The target is molybdenum-containing formylmethanofuran dehydrogenase 1 subunit C from Methanosarcinaceae.

Target sequence: MGFGQFLTEPEFKLIIVTHRDVFQNTAQENSRFGEQYAERSSVIRLDKDDMKKMGVKAGDLVVAKNASGRVVLKAESSTLEQSHPGTAFMINGPWANALVAADTGGTGVPAFKNIEVMLSRSKGEKVTSLAELI

Starting nanobody, numbered sequentially along the chain: QVQLVESGGGLVQAGGSLRLSCAASGFTVSRHNTGWYRQAPGKQRELVAAILNSGKPVYADFVEGRFTISRGNAKNTVYLQMNSLSVEDTAVYYCATLIDDYDEIPYFYWGQGTQVTVSS

Every structure and outcome here comes from computational prediction rather than from experiment.

## Candidate 1

What happens with L98I, D103F and F108Y, when the binder's L98 rests against target V17 and F89, D103 grazes target R20, and F108 contacts target Q82, H84, T87 and F89?

The candidate ranks far lower than the start, which remains the running best. It cannot be placed reliably on the target, so no new contacts explain the loss.

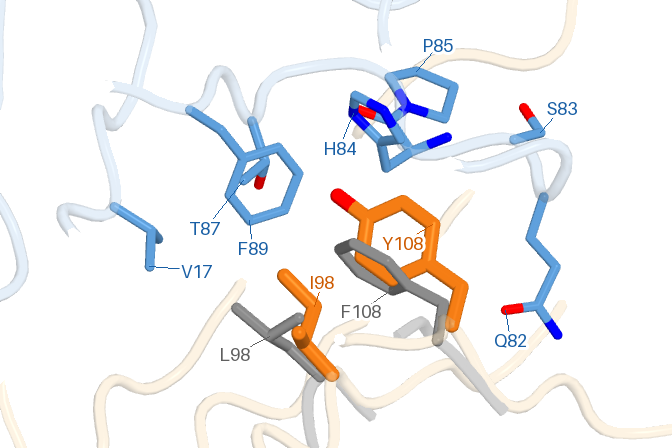
F108Y and L98I are overlaid on the starting pose near target V17, H84 and F89, with old side chains gray, new ones orange and target residues blue. Dashes in these pictures mark polar contacts in a single prediction; some don't hold up in repeat predictions, and the text doesn't count them.

## Candidate 2

N33 hydrogen-bonds to target N114, D103 brushes target R20, and P106 lies against target F89. How do N33S, D103Q and P106R fare?

Predicted affinity falls sharply, leaving the binding mode uncertain. Serine may be too short for the hydrogen bond, and flexible arginine may replace proline's compact ring poorly.

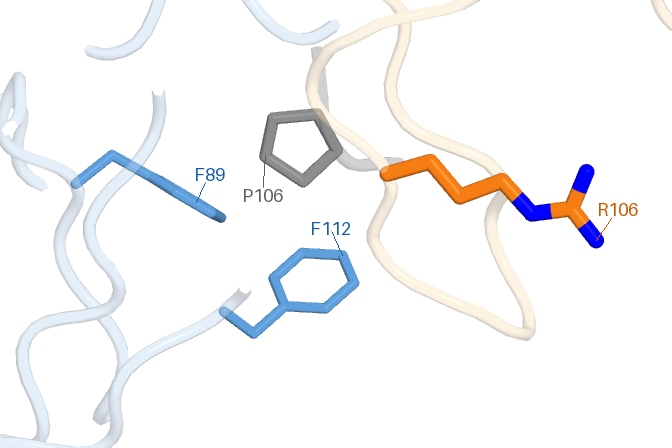
P106R is shown beside target F89 and F112.

## Candidate 3

What do D100E and P106A do, given D100's salt bridge to target K113 and P106's contact with target F89?

Together they are predicted to be very harmful, and no dependable complex emerges. Glutamate keeps the charge but reaches farther, while alanine may loosen the CDR3 loop; either could matter.

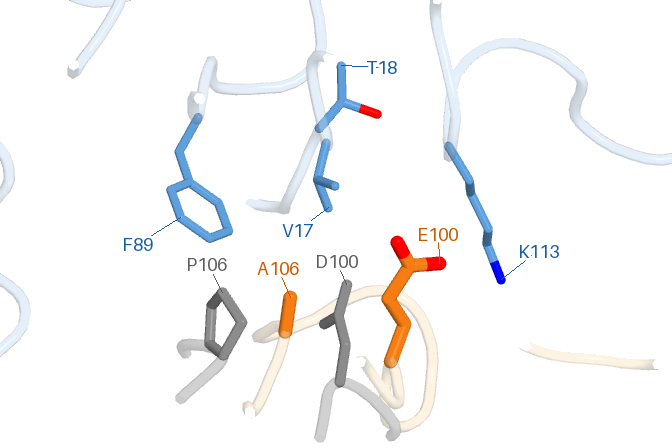
D100E and P106A appear with target V17, F89 and K113.

## Candidate 4

V58 touches target I15, and L98 touches target V17 and F89. Where do V58D and L98I leave the design?

It ranks far lower, with no trustworthy placement. Aspartate puts a charge beside a hydrophobic side chain, which is probably costly, and isoleucine's branching near the backbone may fit badly too.

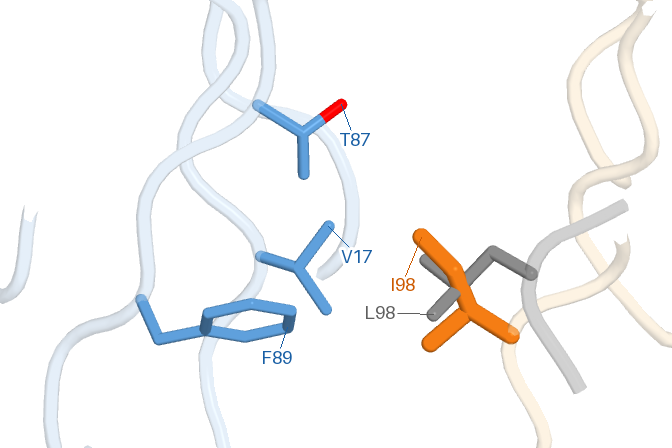
L98I is drawn with target V17, T87 and F89.

## Candidate 5

D100 pairs with target K113, while Y102 has no steady partner. What follows from D100W and Y102D?

Predicted affinity rises, and both mutations carry forward into the new running best. W100 lies against target V17, and D102 just brushes target R20. Hydrophobic contact may be worth more here than the salt bridge, although neither mutation is tested alone.

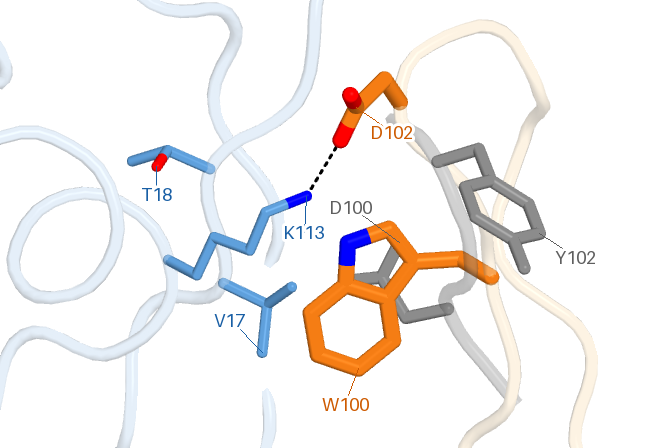
D100W and Y102D are shown with target V17, T18 and K113.

## Candidate 6

How does this running best respond to N33H, Y107I and F108Y? N33 hydrogen-bonds to target N114, while Y107 and the backbone of F108 bond to target Q82. F108 also touches target H84 and T87.

Predicted affinity decreases greatly, and the interface is unresolved. Disturbing hydrogen bonds in separate loops at once is a plausible cause.

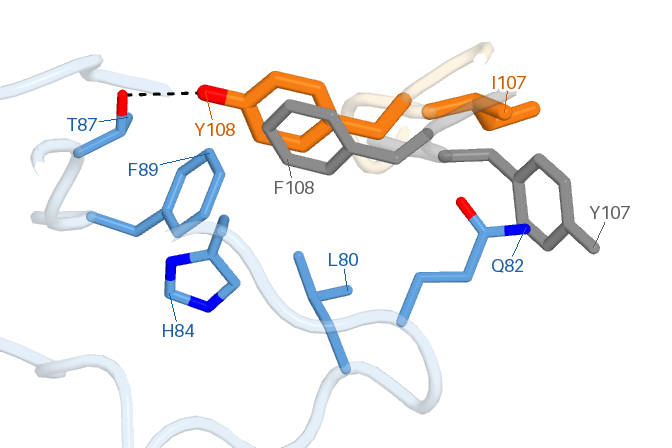
F108Y and Y107I appear near target Q82, H84 and T87.

## Candidate 7

K56 forms a salt bridge with target E116, P106 meets target F89, and F108 contacts target Q82, H84 and T87. What comes of K56M, P106T and F108M?

The combination ranks far below the running best and yields no reliable geometry. Losing lysine's charge or proline's rigidity could account for that.

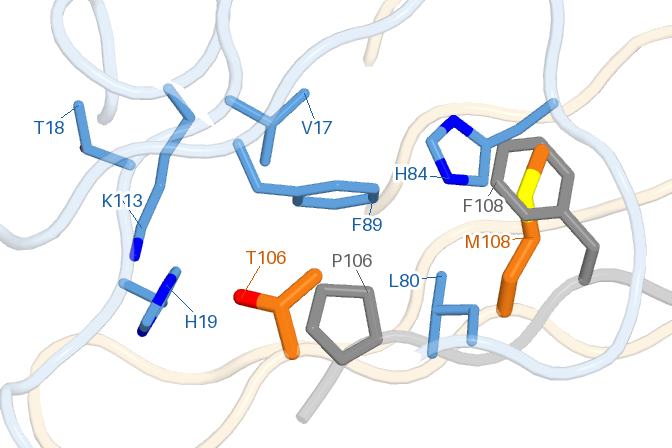
F108M and P106T are drawn near target L80, H84 and F89.

## Candidate 8

What about L98I, W100P and E104P, where L98 touches target V17 and F89, W100 shares the V17 contact, and E104 has no lasting partner?

These mutations are predicted to be strongly harmful, and the new contacts cannot be assigned. The added prolines may bend CDR3 out of shape, besides removing tryptophan's broad surface.

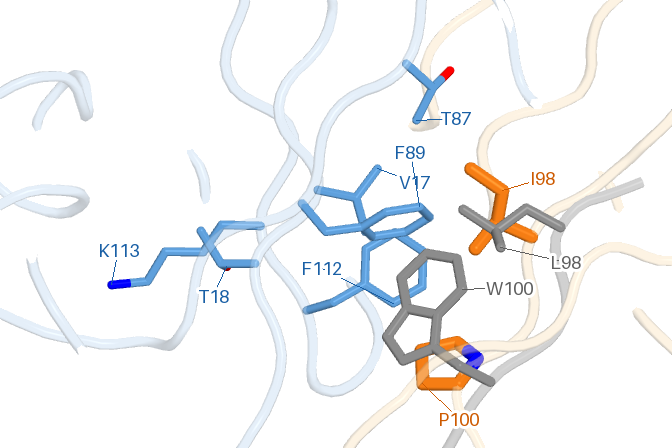
W100P and L98I are shown with target V17, F89 and F112.

## Candidate 9

N53 hydrogen-bonds to target N114, and L98 sits against target V17 and F89. How are N53S and L98I received?

Predicted affinity falls steeply, without a credible binding mode. Both mutations preserve chemical character, which suggests that length or shape matters. Each candidate containing L98I ranks far lower, but it never appears alone.

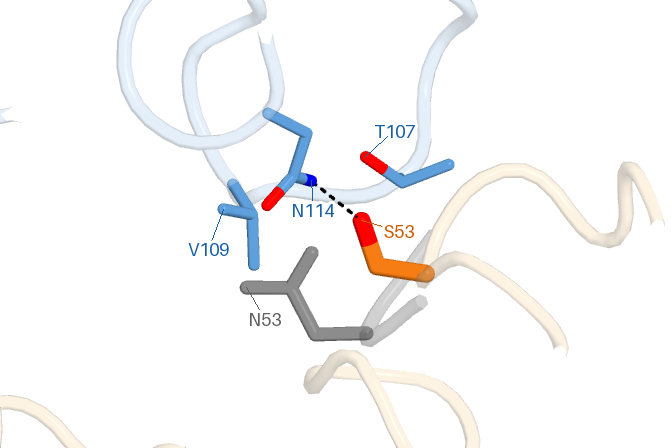
N53S appears beside target T107, V109 and N114.

## Candidate 10

With N33 bonded to target N114 and W100 against target V17, what is the effect of N33H and W100S?

The design ranks much lower, and its position on the target is unclear. Histidine may not reproduce asparagine's hydrogen-bond geometry, and serine offers little hydrophobic surface.

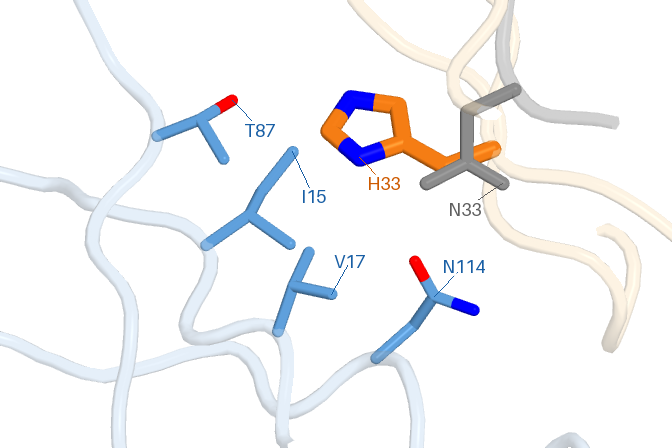
N33H is drawn with target I15, V17 and N114.

## Candidate 11

What do K56S and P106S bring, replacing the partners of target E116 and F89, respectively?

Predicted affinity decreases sharply, and no convincing complex forms. Small, neutral serine probably substitutes poorly for a salt bridge, a nonpolar ring, or both.

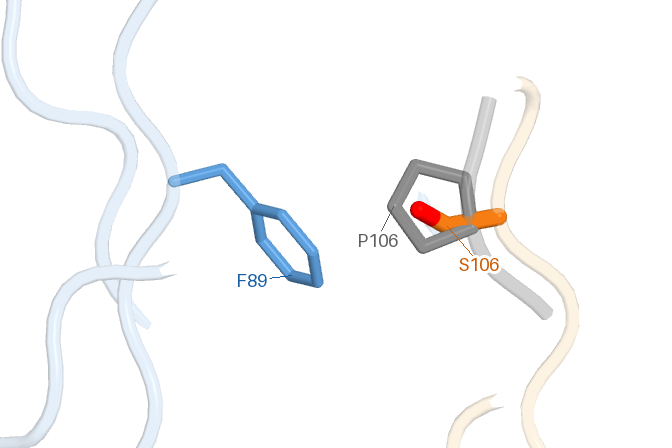
P106S is shown next to target F89.

## Candidate 12

Target N114 hydrogen-bonds to the binder's N33 and touches its L52. How do N33V and L52M compare?

The pair is predicted to be very harmful, leaving no interpretable interface. Valine's side chain cannot hydrogen-bond, which is a likely reason, though methionine may contribute.

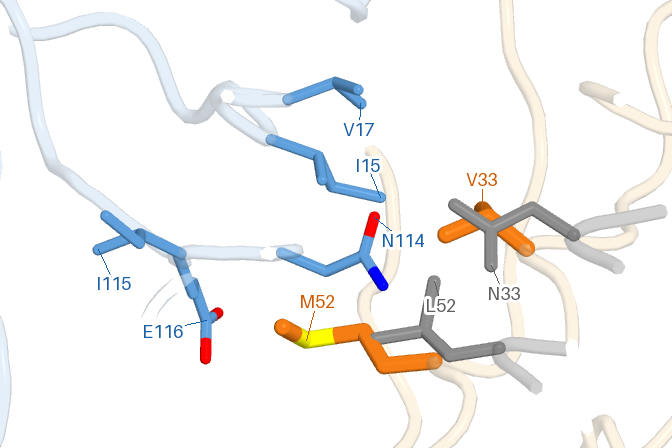
L52M and N33V appear near target I15, N114 and E116.

## Candidate 13

W100 touches target V17, D103 now forms a salt bridge with target R20, and F108 contacts target Q82, H84 and T87. What results from W100F, D103Y and F108M?

Predicted affinity increases greatly, and all three mutations join the running best. F100 nestles among target V17, H19, F89 and F112, Y103 has no steady partner, and M108 keeps only the contact with target H84. The binder's E104 now touches target R20 and hydrogen-bonds to its backbone, while L47, K56 and Y107 lose packing against target G86, E116 and Q82, respectively.

Phenylalanine probably fits this largely aromatic patch better than bulkier tryptophan, but its share cannot be separated from those of the other mutations.

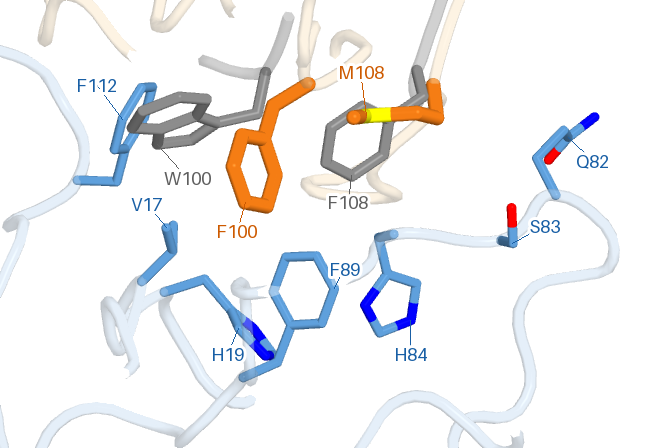
W100F and F108M are shown with target V17, H19, H84, F89 and F112.

## Candidate 14

L52 rests against target N114, and P106 now meets target L80 and F89. Which way do L52F and P106L move the design?

It ranks far lower. F52 reaches target I15, N114 and E116, and N33 gains target F112, but L106 retains only target F89. F100 loses target F89, E104 its hydrogen bond to target R20, and W110 its contact with target P85. The added bulk seems to gain local contacts by unseating CDR3.

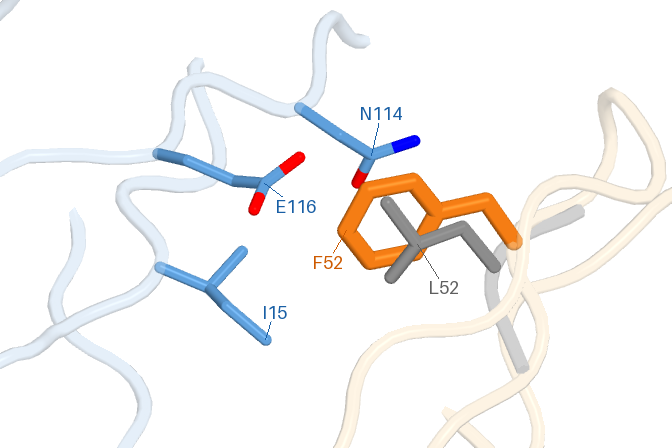
L52F is drawn beside target I15, N114 and E116.

## Candidate 15

What happens under F100P and E104P, when F100 sits among target V17, H19, F89 and F112, and E104 holds target R20?

Predicted affinity falls a long way, and the pose becomes uncertain. Proline offers neither an aromatic ring nor a backbone hydrogen-bond donor, and it may distort the loop.

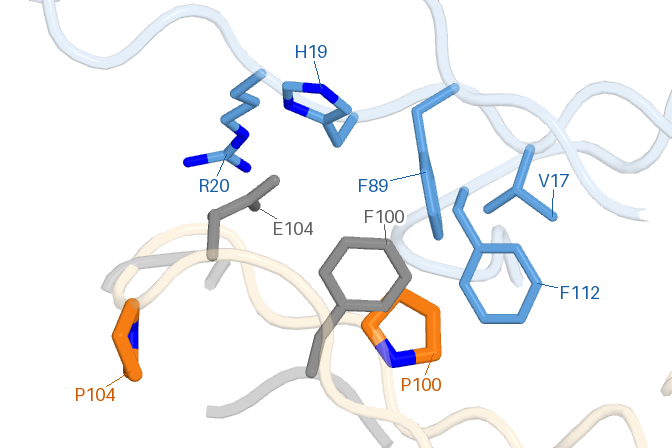
F100P and E104P appear with target H19, R20, F89 and F112.

## Candidate 16

N33 and L52 both meet target N114, while F100 occupies the patch around target F89. How do N33L, L52N and F100L perform?

They are predicted to be highly harmful, with no dependable contacts to inspect. Swapping polar and nonpolar residues may mismatch target N114, and leucine may fill the patch less well than a flat ring.

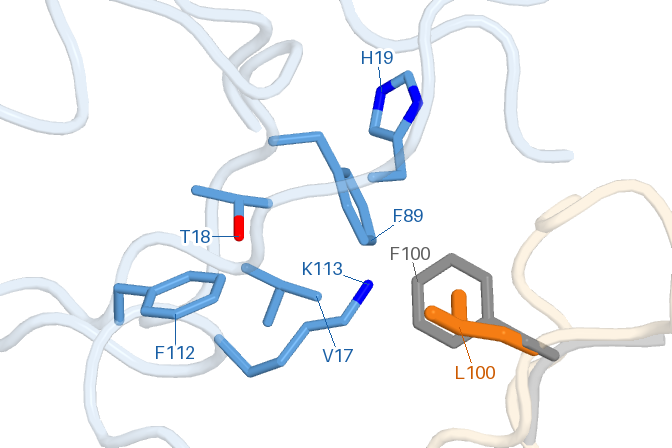
F100L is shown among target V17, H19, F89 and F112.

## Candidate 17

Where do N33V and K56R land, given N33's hydrogen bond to target N114 and K56's salt bridge to target E116?

The candidate ranks far lower and lacks a settled orientation. Since arginine keeps the positive charge, suspicion leans toward the missing asparagine, though arginine's bulk could also interfere.

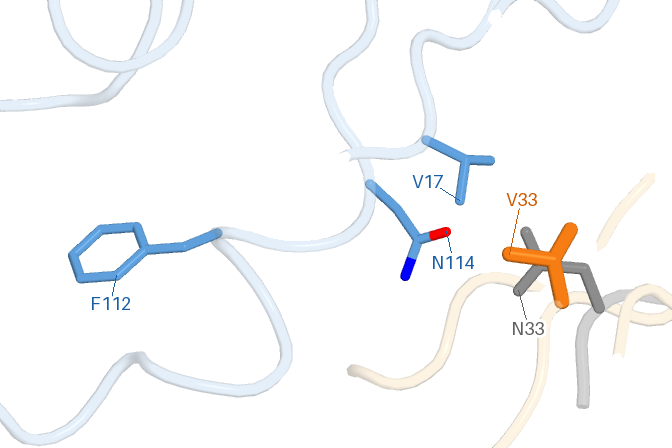
N33V is drawn near target V17, F112 and N114.

## Candidate 18

P106 contacts target L80 and F89, and M108 touches target H84. What do P106Q and M108V change?

Predicted affinity decreases steeply, and the modelled complex is unreliable. Polar glutamine may suit its hydrophobic neighbours poorly, and valine may lack methionine's reach.

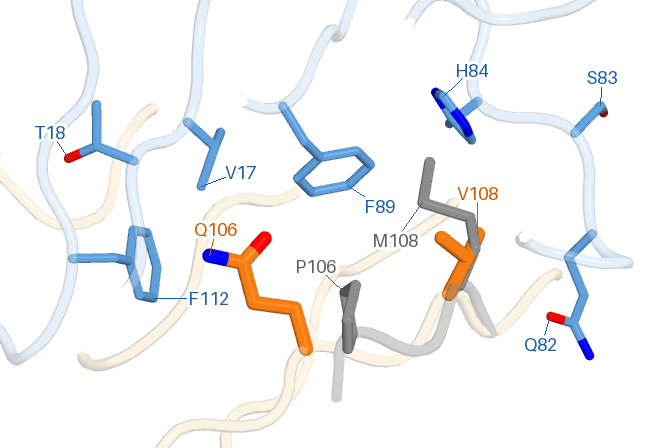
P106Q and M108V are overlaid on the running best's pose near target Q82, H84 and F89.

## What this target wants

Candidate 13 is the best overall, ranking far higher than the start and differing from it by D100F, Y102D, D103Y and F108M.

Its sequence is: QVQLVESGGGLVQAGGSLRLSCAASGFTVSRHNTGWYRQAPGKQRELVAAILNSGKPVYADFVEGRFTISRGNAKNTVYLQMNSLSVEDTAVYYCATLIFDDYEIPYMYWGQGTQVTVSS

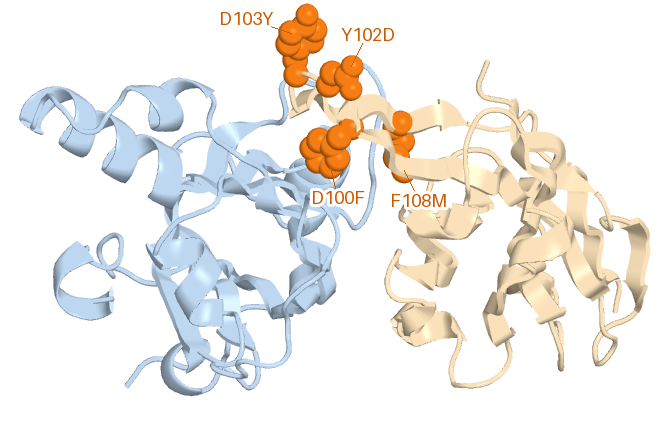
The whole complex shows the target in pale blue, the binder in pale orange and the side chains that differ from the start as orange spheres.

The predictions favor a hydrophobic CDR3 core: L98 against target V17 and F89, phenylalanine at 100 among target V17, H19, F89 and F112, and compact P106 against target L80 and F89. Methionine is accepted at 108, beside target H84, and E104 reaches target R20.

Around that core, they favor keeping N33 and N53 as hydrogen-bond partners for target N114, with L52 alongside, positive K56 opposite target E116, and nonpolar V58 against target I15. The binder's Y37 and W110 meet target P85, and its Y59 and D61 hold target K13, though these positions are never varied.

The predictions disfavor combinations that replace N33 or P106, put isoleucine at 98, or add prolines to CDR3. Because every candidate changes several residues together, these patterns are firmer than the verdict on any single mutation.